The target is an M-phase inducer phosphatase from a lophotrochozoan animal, a member of the Cdc25 family of cell-cycle regulators. The site is a largely helical surface, rich in lysine and arginine and bordered by loops. The binder is an antibody Fv, with residues numbered sequentially along each chain. All structures and binding effects described here are computed, and none is measured.

Target sequence: EQTNLIADFSKPYCLPLIERGKHSDLKAITHQTLVDVLRGGYSEVVGRYTIVDCRYPYEYEGGHIKGAINLYTKQAVINELMYNSNEYLSRERNKRSIIIFHCEFSSERGPKMNRYLRNRDREANGDNYPQLVYPEIYLLEHGYKEFFQHHRCHCTPASYVPMLDERY

Starting design: VH: QVQLVQSGPEVKKPGTSMKISCKASGFIFADLYIQWVRQARGQRLEWIGWINPNDGKTNYAQKFQERVTITRDMSTSTAYMELSSLRSEDTAVYYCAALFPESTFIPYWGQGTLVTVSS VL: DIQMTQSPSSLSASVGDRVTITCRASQSTFADNNWYQQKPGRAPKLLIYADDTLKSGVPSRFSGSGSGTDFTLTISSLQPEDFATYYCQQDYDGRITFGQGTKLEIK

Co-folded model of the target and the binder:
């Protein structure tokens, strides 16, 4: 039996993973682990990390994790992360490039985009299997709502607009 | 080049068992969920179950739960599907197929194995 | 488990026609809807995944749409090689379900 290797089978996941939740096919991290990443706690191994907020623009602009980018359509994810991938890859050869997806609760929109990026990456790299542009992808467990509840100082603005807000 | 190659056709009598092999080439076998799907002549595709070769975990469709056993041999990168207590309505083409863990679709299919159950 | 119901069960059409095949899931699951083409004596071939994403190498005359419980495969201008049986499929909670198929025949 193999340990939990990243998707190109080259090495183990570098961030602590939670036990299998609702999405057993995906690798999830806690809000505390993400804060540890933001504070440089993994800087010896992670050369580039990207937080992808899959919520609608009004949710993102109403408050999001500092440094997160807003990609809420399948085409936007591919245009940015596959066609513009150099912006999201570590410039240091020995350090990892990681992607962290989330949405409001990370129950539907975030998981869907996580899978979509992987599927398109596999297709684009079919001749070079098992190589991938992004072999190490994470889901932020419980999404922005829980992250905001614990870590307001890492959000900008420090507020939260739900998807079902009556103003939208 | 990645491919799935299945064992040859079988003719079986009612009440016996059959076992089909599916060899994966060009894959990292531990990376796959190996699916089994059957199709009787002129009928729909019918999912039987899968195995995760990495840990041997299986998931079976309820219809087959009592009669199917899916196994694997890591040293030969081969999955097996055994169906017991055969009846004439089990006559079908049986496919193995491969699905990656994050995928919900099946990009790779074996060539199919015809199993005929007749007295 | 979910059930997938396709319409129509069979269809006659001419080369050049626009064809629409629908697939209805018994409940909305947020699962991806995938489409396959199958010719007699052959394994199914993936055409569309994730509701509307064209598999690499599949002609652009094929398209997918829909969400929730209602999904559609469209062929904008039929070619002779498109006469086949078409299946929708979802994977919900690790369990795969196929529609009953739509047979597309030459008129």

Each variant is built on the best design so far, called the reference, and compared with it.

## Light Ser56

Light Ser56, in CDR-L2, rests against the target's Glu123 and hydrogen-bonds to it through the backbone. What happens with light S56D?

Predicted affinity falls steeply, and the starting design remains the reference. The variant has no reliable bound structure. Aspartate could still offer the backbone bond, but its negative charge probably repels the neighbouring glutamate.

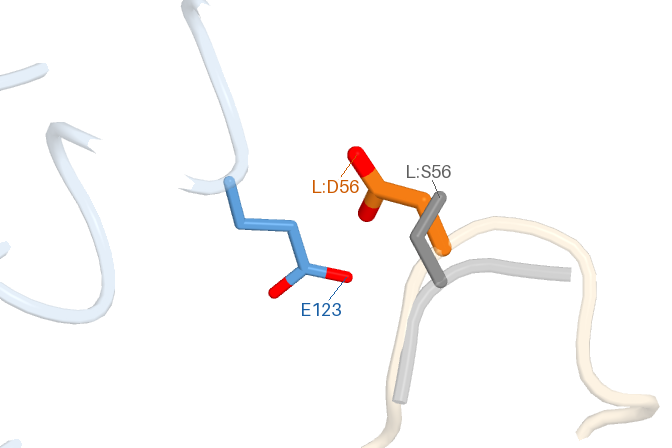
Light S56D is shown by the target's Glu123, with the old side chain in gray, the new one in orange and target residues in blue. Only one of the repeated predictions is pictured each time, with dashes for its possible hydrogen bonds; the text goes by what most predictions agree on, which may be fewer bonds.

## Heavy Phe27, heavy Asn54 and light Asp32

Heavy Phe27 grazes the target's Tyr129, heavy Asn54 brushes its Glu1 and Gln2, and light Asp32 forms a salt bridge with its Lys112. How do heavy F27L, heavy N54G and light D32V fare together?

The variant underperforms badly in silico and is dropped, its placement on the target uncertain. Valine cannot form the salt bridge, which makes it a plausible cause, but the effects of the three mutations cannot be separated here.

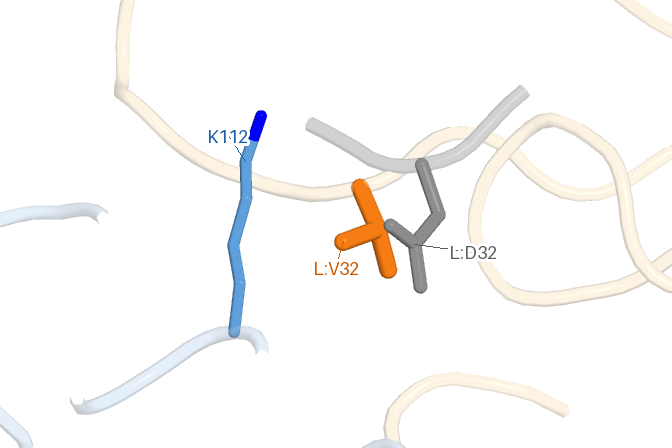
Light D32V is shown with the target's Lys112.

## Light Phe30

In CDR-L1, light Phe30 lies against the target's Glu108, while its backbone hydrogen-bonds to Lys112. What does light F30D do?

It comes out ahead in the prediction, and the variant becomes the reference. Asp30 sits close to the like charge of Glu108, so the direct contacts do not explain the gain. A small acid may suit the generally basic surroundings better than an aromatic ring does.

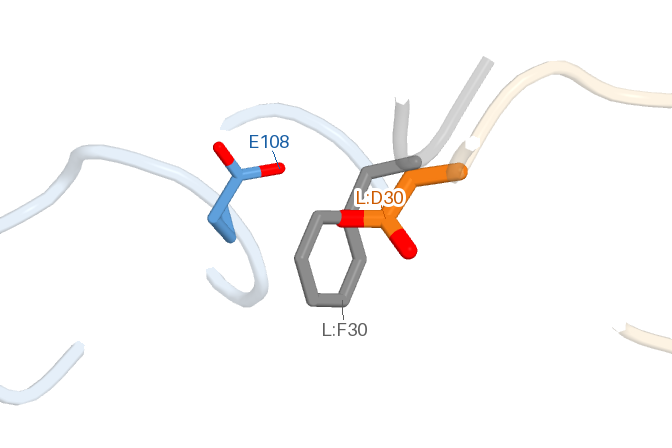
Light F30D is shown with the target's Glu108.

## Light Asp30

The reference now has light Asp30 beside the target's Glu108, one acid near another. How does light D30W, which brings in a large neutral ring, compare?

The variant comes out behind in the prediction, so Asp30 stays. Tryptophan does settle against the target's Glu108 and Arg109, but touching more of the target is not enough. With both aromatic residues trailing aspartate, this position seems to favor a small or acidic side chain.

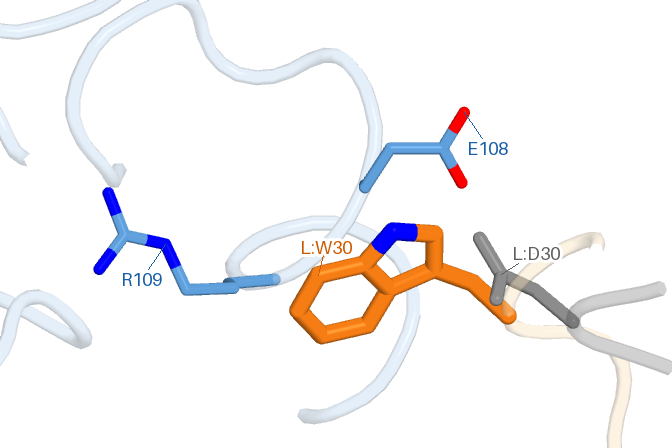
Light D30W is shown with the target's Glu108 and Arg109.

## Heavy Ile28, Phe29 and Asn54

Heavy Ile28, in CDR-H1, nestles against the target's Phe9 and Pro130 and makes a backbone hydrogen bond to Tyr129. Heavy Phe29 has no lasting target contact, and heavy Asn54 only skims Glu1. What comes of combining heavy I28T, F29L and N54S?

Predicted affinity drops sharply, and none of these is kept. No dependable complex emerges. Ile28 has the most contact to lose, although the other mutations could reshape their loops.

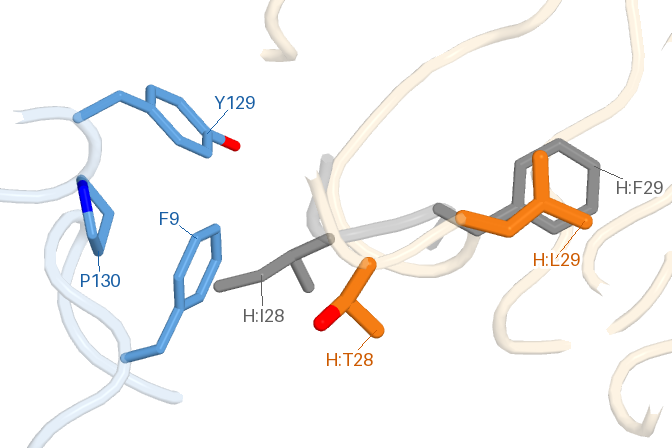
Heavy I28T and F29L are shown with the target's Phe9, Tyr129 and Pro130.

## Heavy Ile28

Heavy I28T now comes alone, at the residue that meets the target's Phe9, Tyr129 and Pro130. Threonine is branched like isoleucine, but smaller and polar. How does the exchange turn out?

This variant lands far behind the reference in the prediction, with no settled binding arrangement, and Ile28 stays. The mutation is therefore enough to cause a loss like that of the previous variant. The target's rings probably need a nonpolar partner with isoleucine's reach.

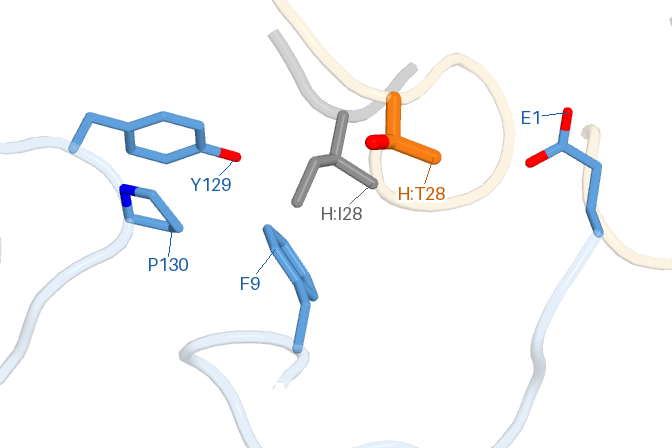
Heavy I28T is shown with the target's Glu1, Phe9, Tyr129 and Pro130.

## Heavy Asn54

Heavy Asn54, in CDR-H2, makes only glancing contact with the target's Glu1. What follows when heavy N54R puts a long, positive side chain there?

The variant underperforms by a wide margin in silico and is set aside. Its position on the target is unresolved, and so faint an original contact does not explain the loss. Asparagine may help shape the loop. That would fit the glycine and serine variants too, though both carry other mutations.

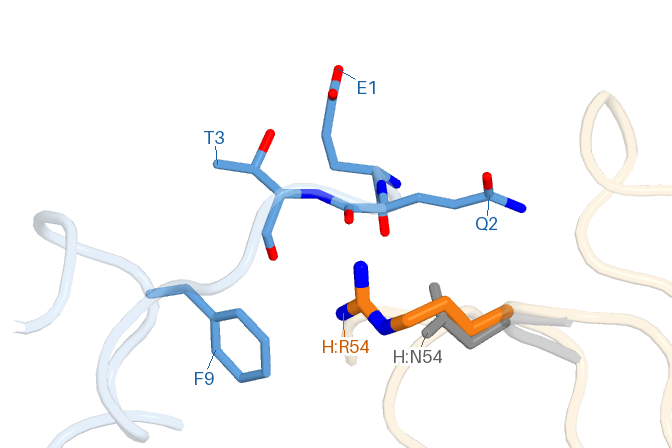
Heavy N54R, laid onto the reference's pose, is shown with the target's Glu1, Gln2, Thr3 and Phe9.

## Heavy Pro101

Heavy Pro101, in CDR-H3, lies just within reach of the target's Asp25. What is the effect of heavy P101E?

Predicted affinity falls a long way, so proline is retained. The model finds no convincing placement for the variant. Glutamate may repel Asp25, and removing proline may loosen a loop whose heavy Phe100 and Glu102 both engage the target.

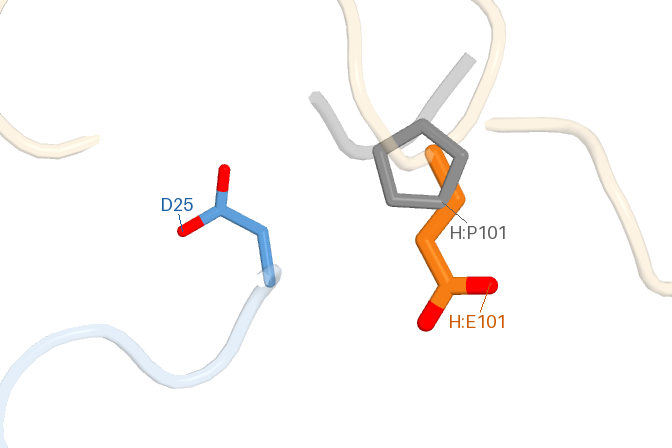
Heavy P101E is shown with the target's Asp25.

## Light Tyr49

Light Tyr49, a framework residue, leans on the target's Arg120 and Glu123 and hydrogen-bonds to the latter. How does light Y49M perform?

It finishes far behind in the prediction, without a trustworthy bound structure, and the reference is unchanged. Methionine is hydrophobic but lacks both the flat ring and the hydroxyl. Either or both may be needed against this helix.

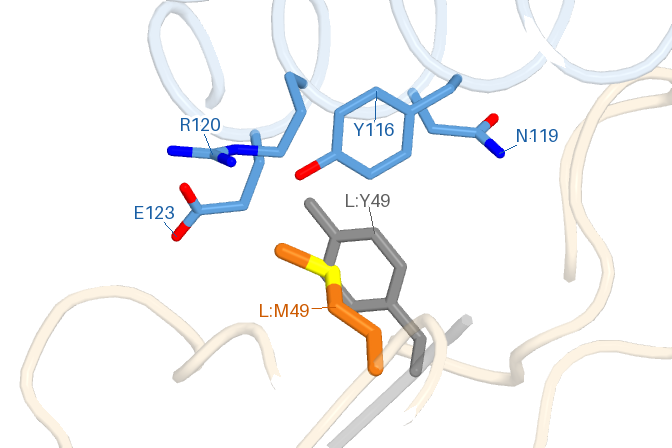
Light Y49M is shown with the target's Tyr116, Asn119, Arg120 and Glu123.

## Heavy Ser103, heavy Ile106 and light Tyr92

Heavy Ser103, in CDR-H3, hydrogen-bonds to the target's Asn119. Neither heavy Ile106 in the same loop nor light Tyr92 in CDR-L3 touches the target consistently. Where do heavy S103Q, heavy I106L and light Y92L lead?

The variant outperforms the reference in silico, and all three mutations are carried forward. Gln103 keeps the bond to Asn119, and neither leucine makes steady target contact. Elsewhere, heavy Glu102 gains a salt bridge with the target's Arg122, while light Tyr49 and Thr53 lose contact with Arg120. A small shift in fit may underlie the gain, but no single mutation can be credited.

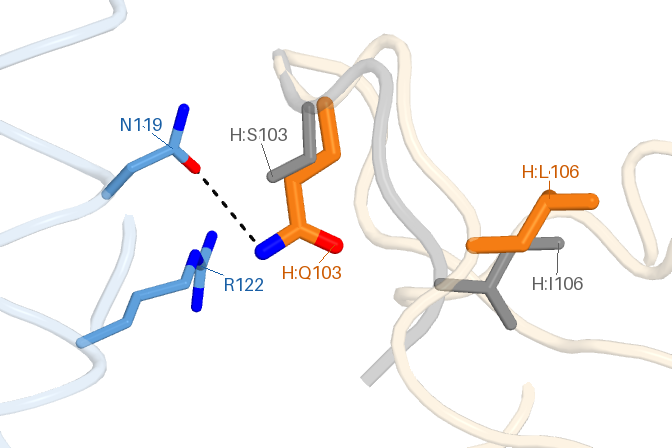
Heavy S103Q and I106L are shown with the target's Asn119 and Arg122.

## Heavy Leu99

Heavy Leu99, near the base of CDR-H3, has no persistent contact with the target. What does the positive charge of heavy L99K bring?

Predicted affinity rises, making this variant the reference. Lys99 has no steady target contact either, so the contacts leave the gain unexplained. An indirect effect on the loop's shape is possible.

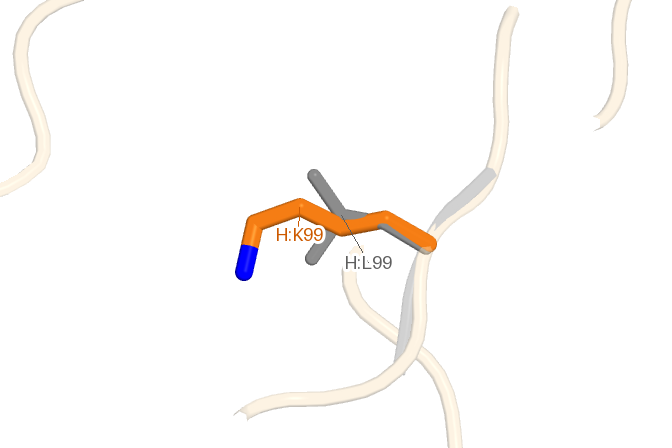
Heavy L99K is shown with no target residue close enough to draw.

## Light Asp32

Light Asp32, in CDR-L1, pairs with the target's Lys112 in a salt bridge. What happens when light D32R reverses its charge?

The variant underperforms heavily in silico, and Asp32 is kept. No credible complex is predicted. Arginine would remove the bridge and face a like charge. Together with the earlier variant containing valine, this suggests that the position needs an acid.

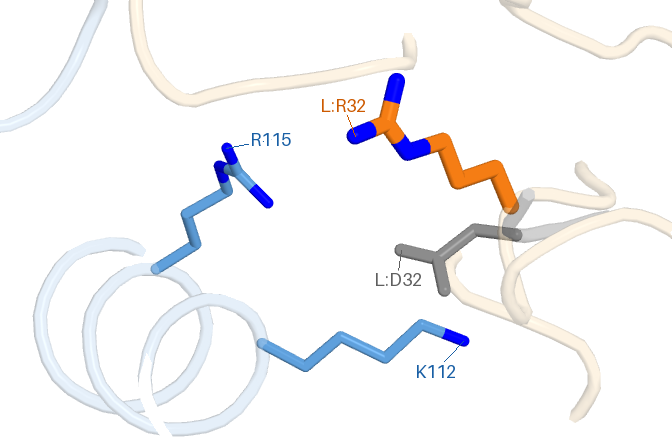
Light D32R, laid onto the reference's pose, is shown with the target's Lys112 and Arg115.

## Heavy Lys57

Heavy Lys57, in CDR-H2, makes no regular contact with the target. How does the charge reversal heavy K57E play out?

Predicted affinity is about the same, and the reference stands. Glu57 is likewise out of steady contact, so the charge here probably matters little to the target.

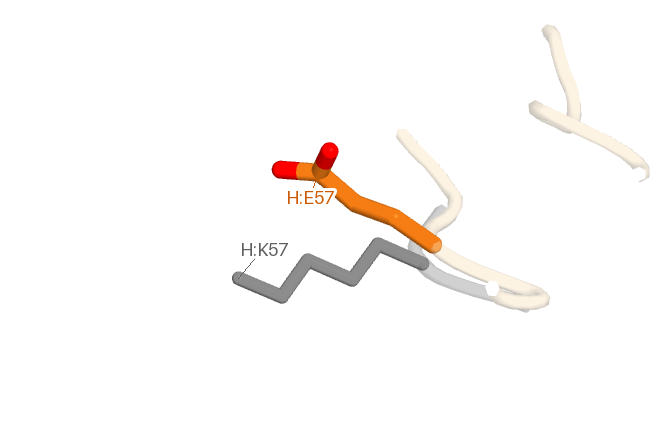
Heavy K57E is shown with no target residue near enough to draw.

## Heavy Phe27

Heavy Phe27, in CDR-H1, only brushes the target's Tyr129. What does heavy F27L do on its own?

The variant comes out behind in the prediction and is not adopted. Leu27 actually sits more closely against Tyr129, so lost contact at this residue is not the explanation. Phenylalanine may better support the loop that presents heavy Ile28.

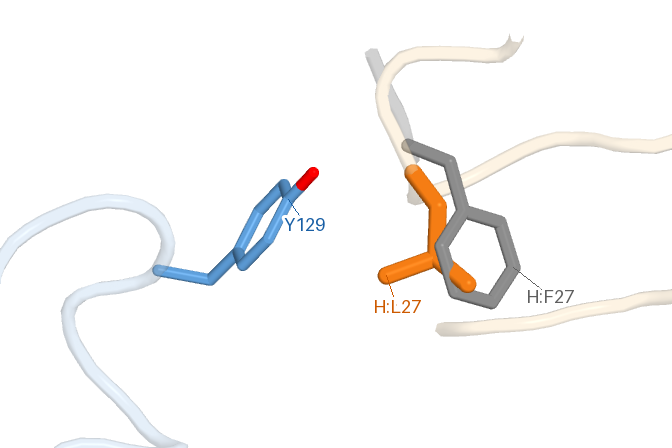
Heavy F27L is shown with the target's Tyr129.

## The resulting design

The best design carries heavy L99K, S103Q and I106L with light F30D and Y92L. It far outperforms the starting design in silico, and its interface is predicted with confidence.

Final design: VH: QVQLVQSGPEVKKPGTSMKISCKASGFIFADLYIQWVRQARGQRLEWIGWINPNDGKTNYAQKFQERVTITRDMSTSTAYMELSSLRSEDTAVYYCAAKFPEQTFLPYWGQGTLVTVSS VL: DIQMTQSPSSLSASVGDRVTITCRASQSTDADNNWYQQKPGRAPKLLIYADDTLKSGVPSRFSGSGSGTDFTLTISSLQPEDFATYYCQQDLDGRITFGQGTKLEIK

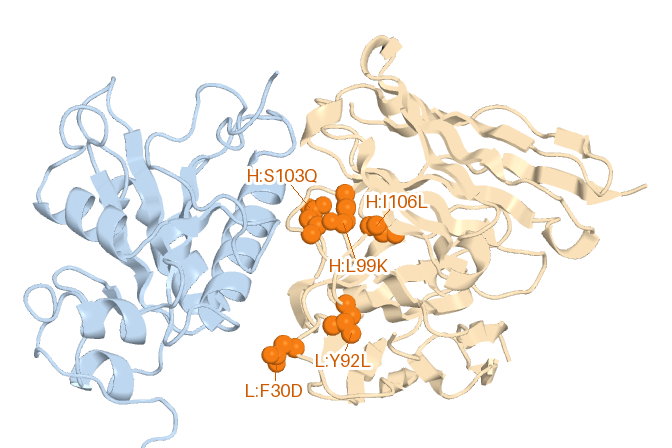
The whole final complex is shown with the target in pale blue, the binder in pale orange and the side chains that differ from the start as orange spheres.

## What this target wants

The predictions favor nonpolar side chains against the target's Phe9, Tyr129 and Pro130. Heavy Ile28 meets all of them, supported by heavy Phe100 against Tyr129 and Arg122. Nearby, heavy Phe105 covers Asn119.

They also favor acids opposite the target's basic residues: light Asp32 at Lys112, light Asp52 at Lys74 and heavy Glu102 at Arg122, although only the first is tested by mutation. Light position 30 prefers aspartate to an aromatic ring, despite the nearby Glu108. The target's Glu123 is met by a hydrogen bond from light Tyr49, a salt bridge from light Lys55 and the backbone of light Ser56, while light Tyr49, Ala50 and Thr53 lie against Tyr116.

The models argue against acids at light 56 and heavy 101, arginine at light 32 or heavy 54, threonine at heavy 28, leucine at heavy 27 and methionine at light 49. Residues with little target contact also deserve attention, since predicted affinity benefits from lysine at heavy 99 and from heavy Gln103, heavy Leu106 and light Leu92 as a set.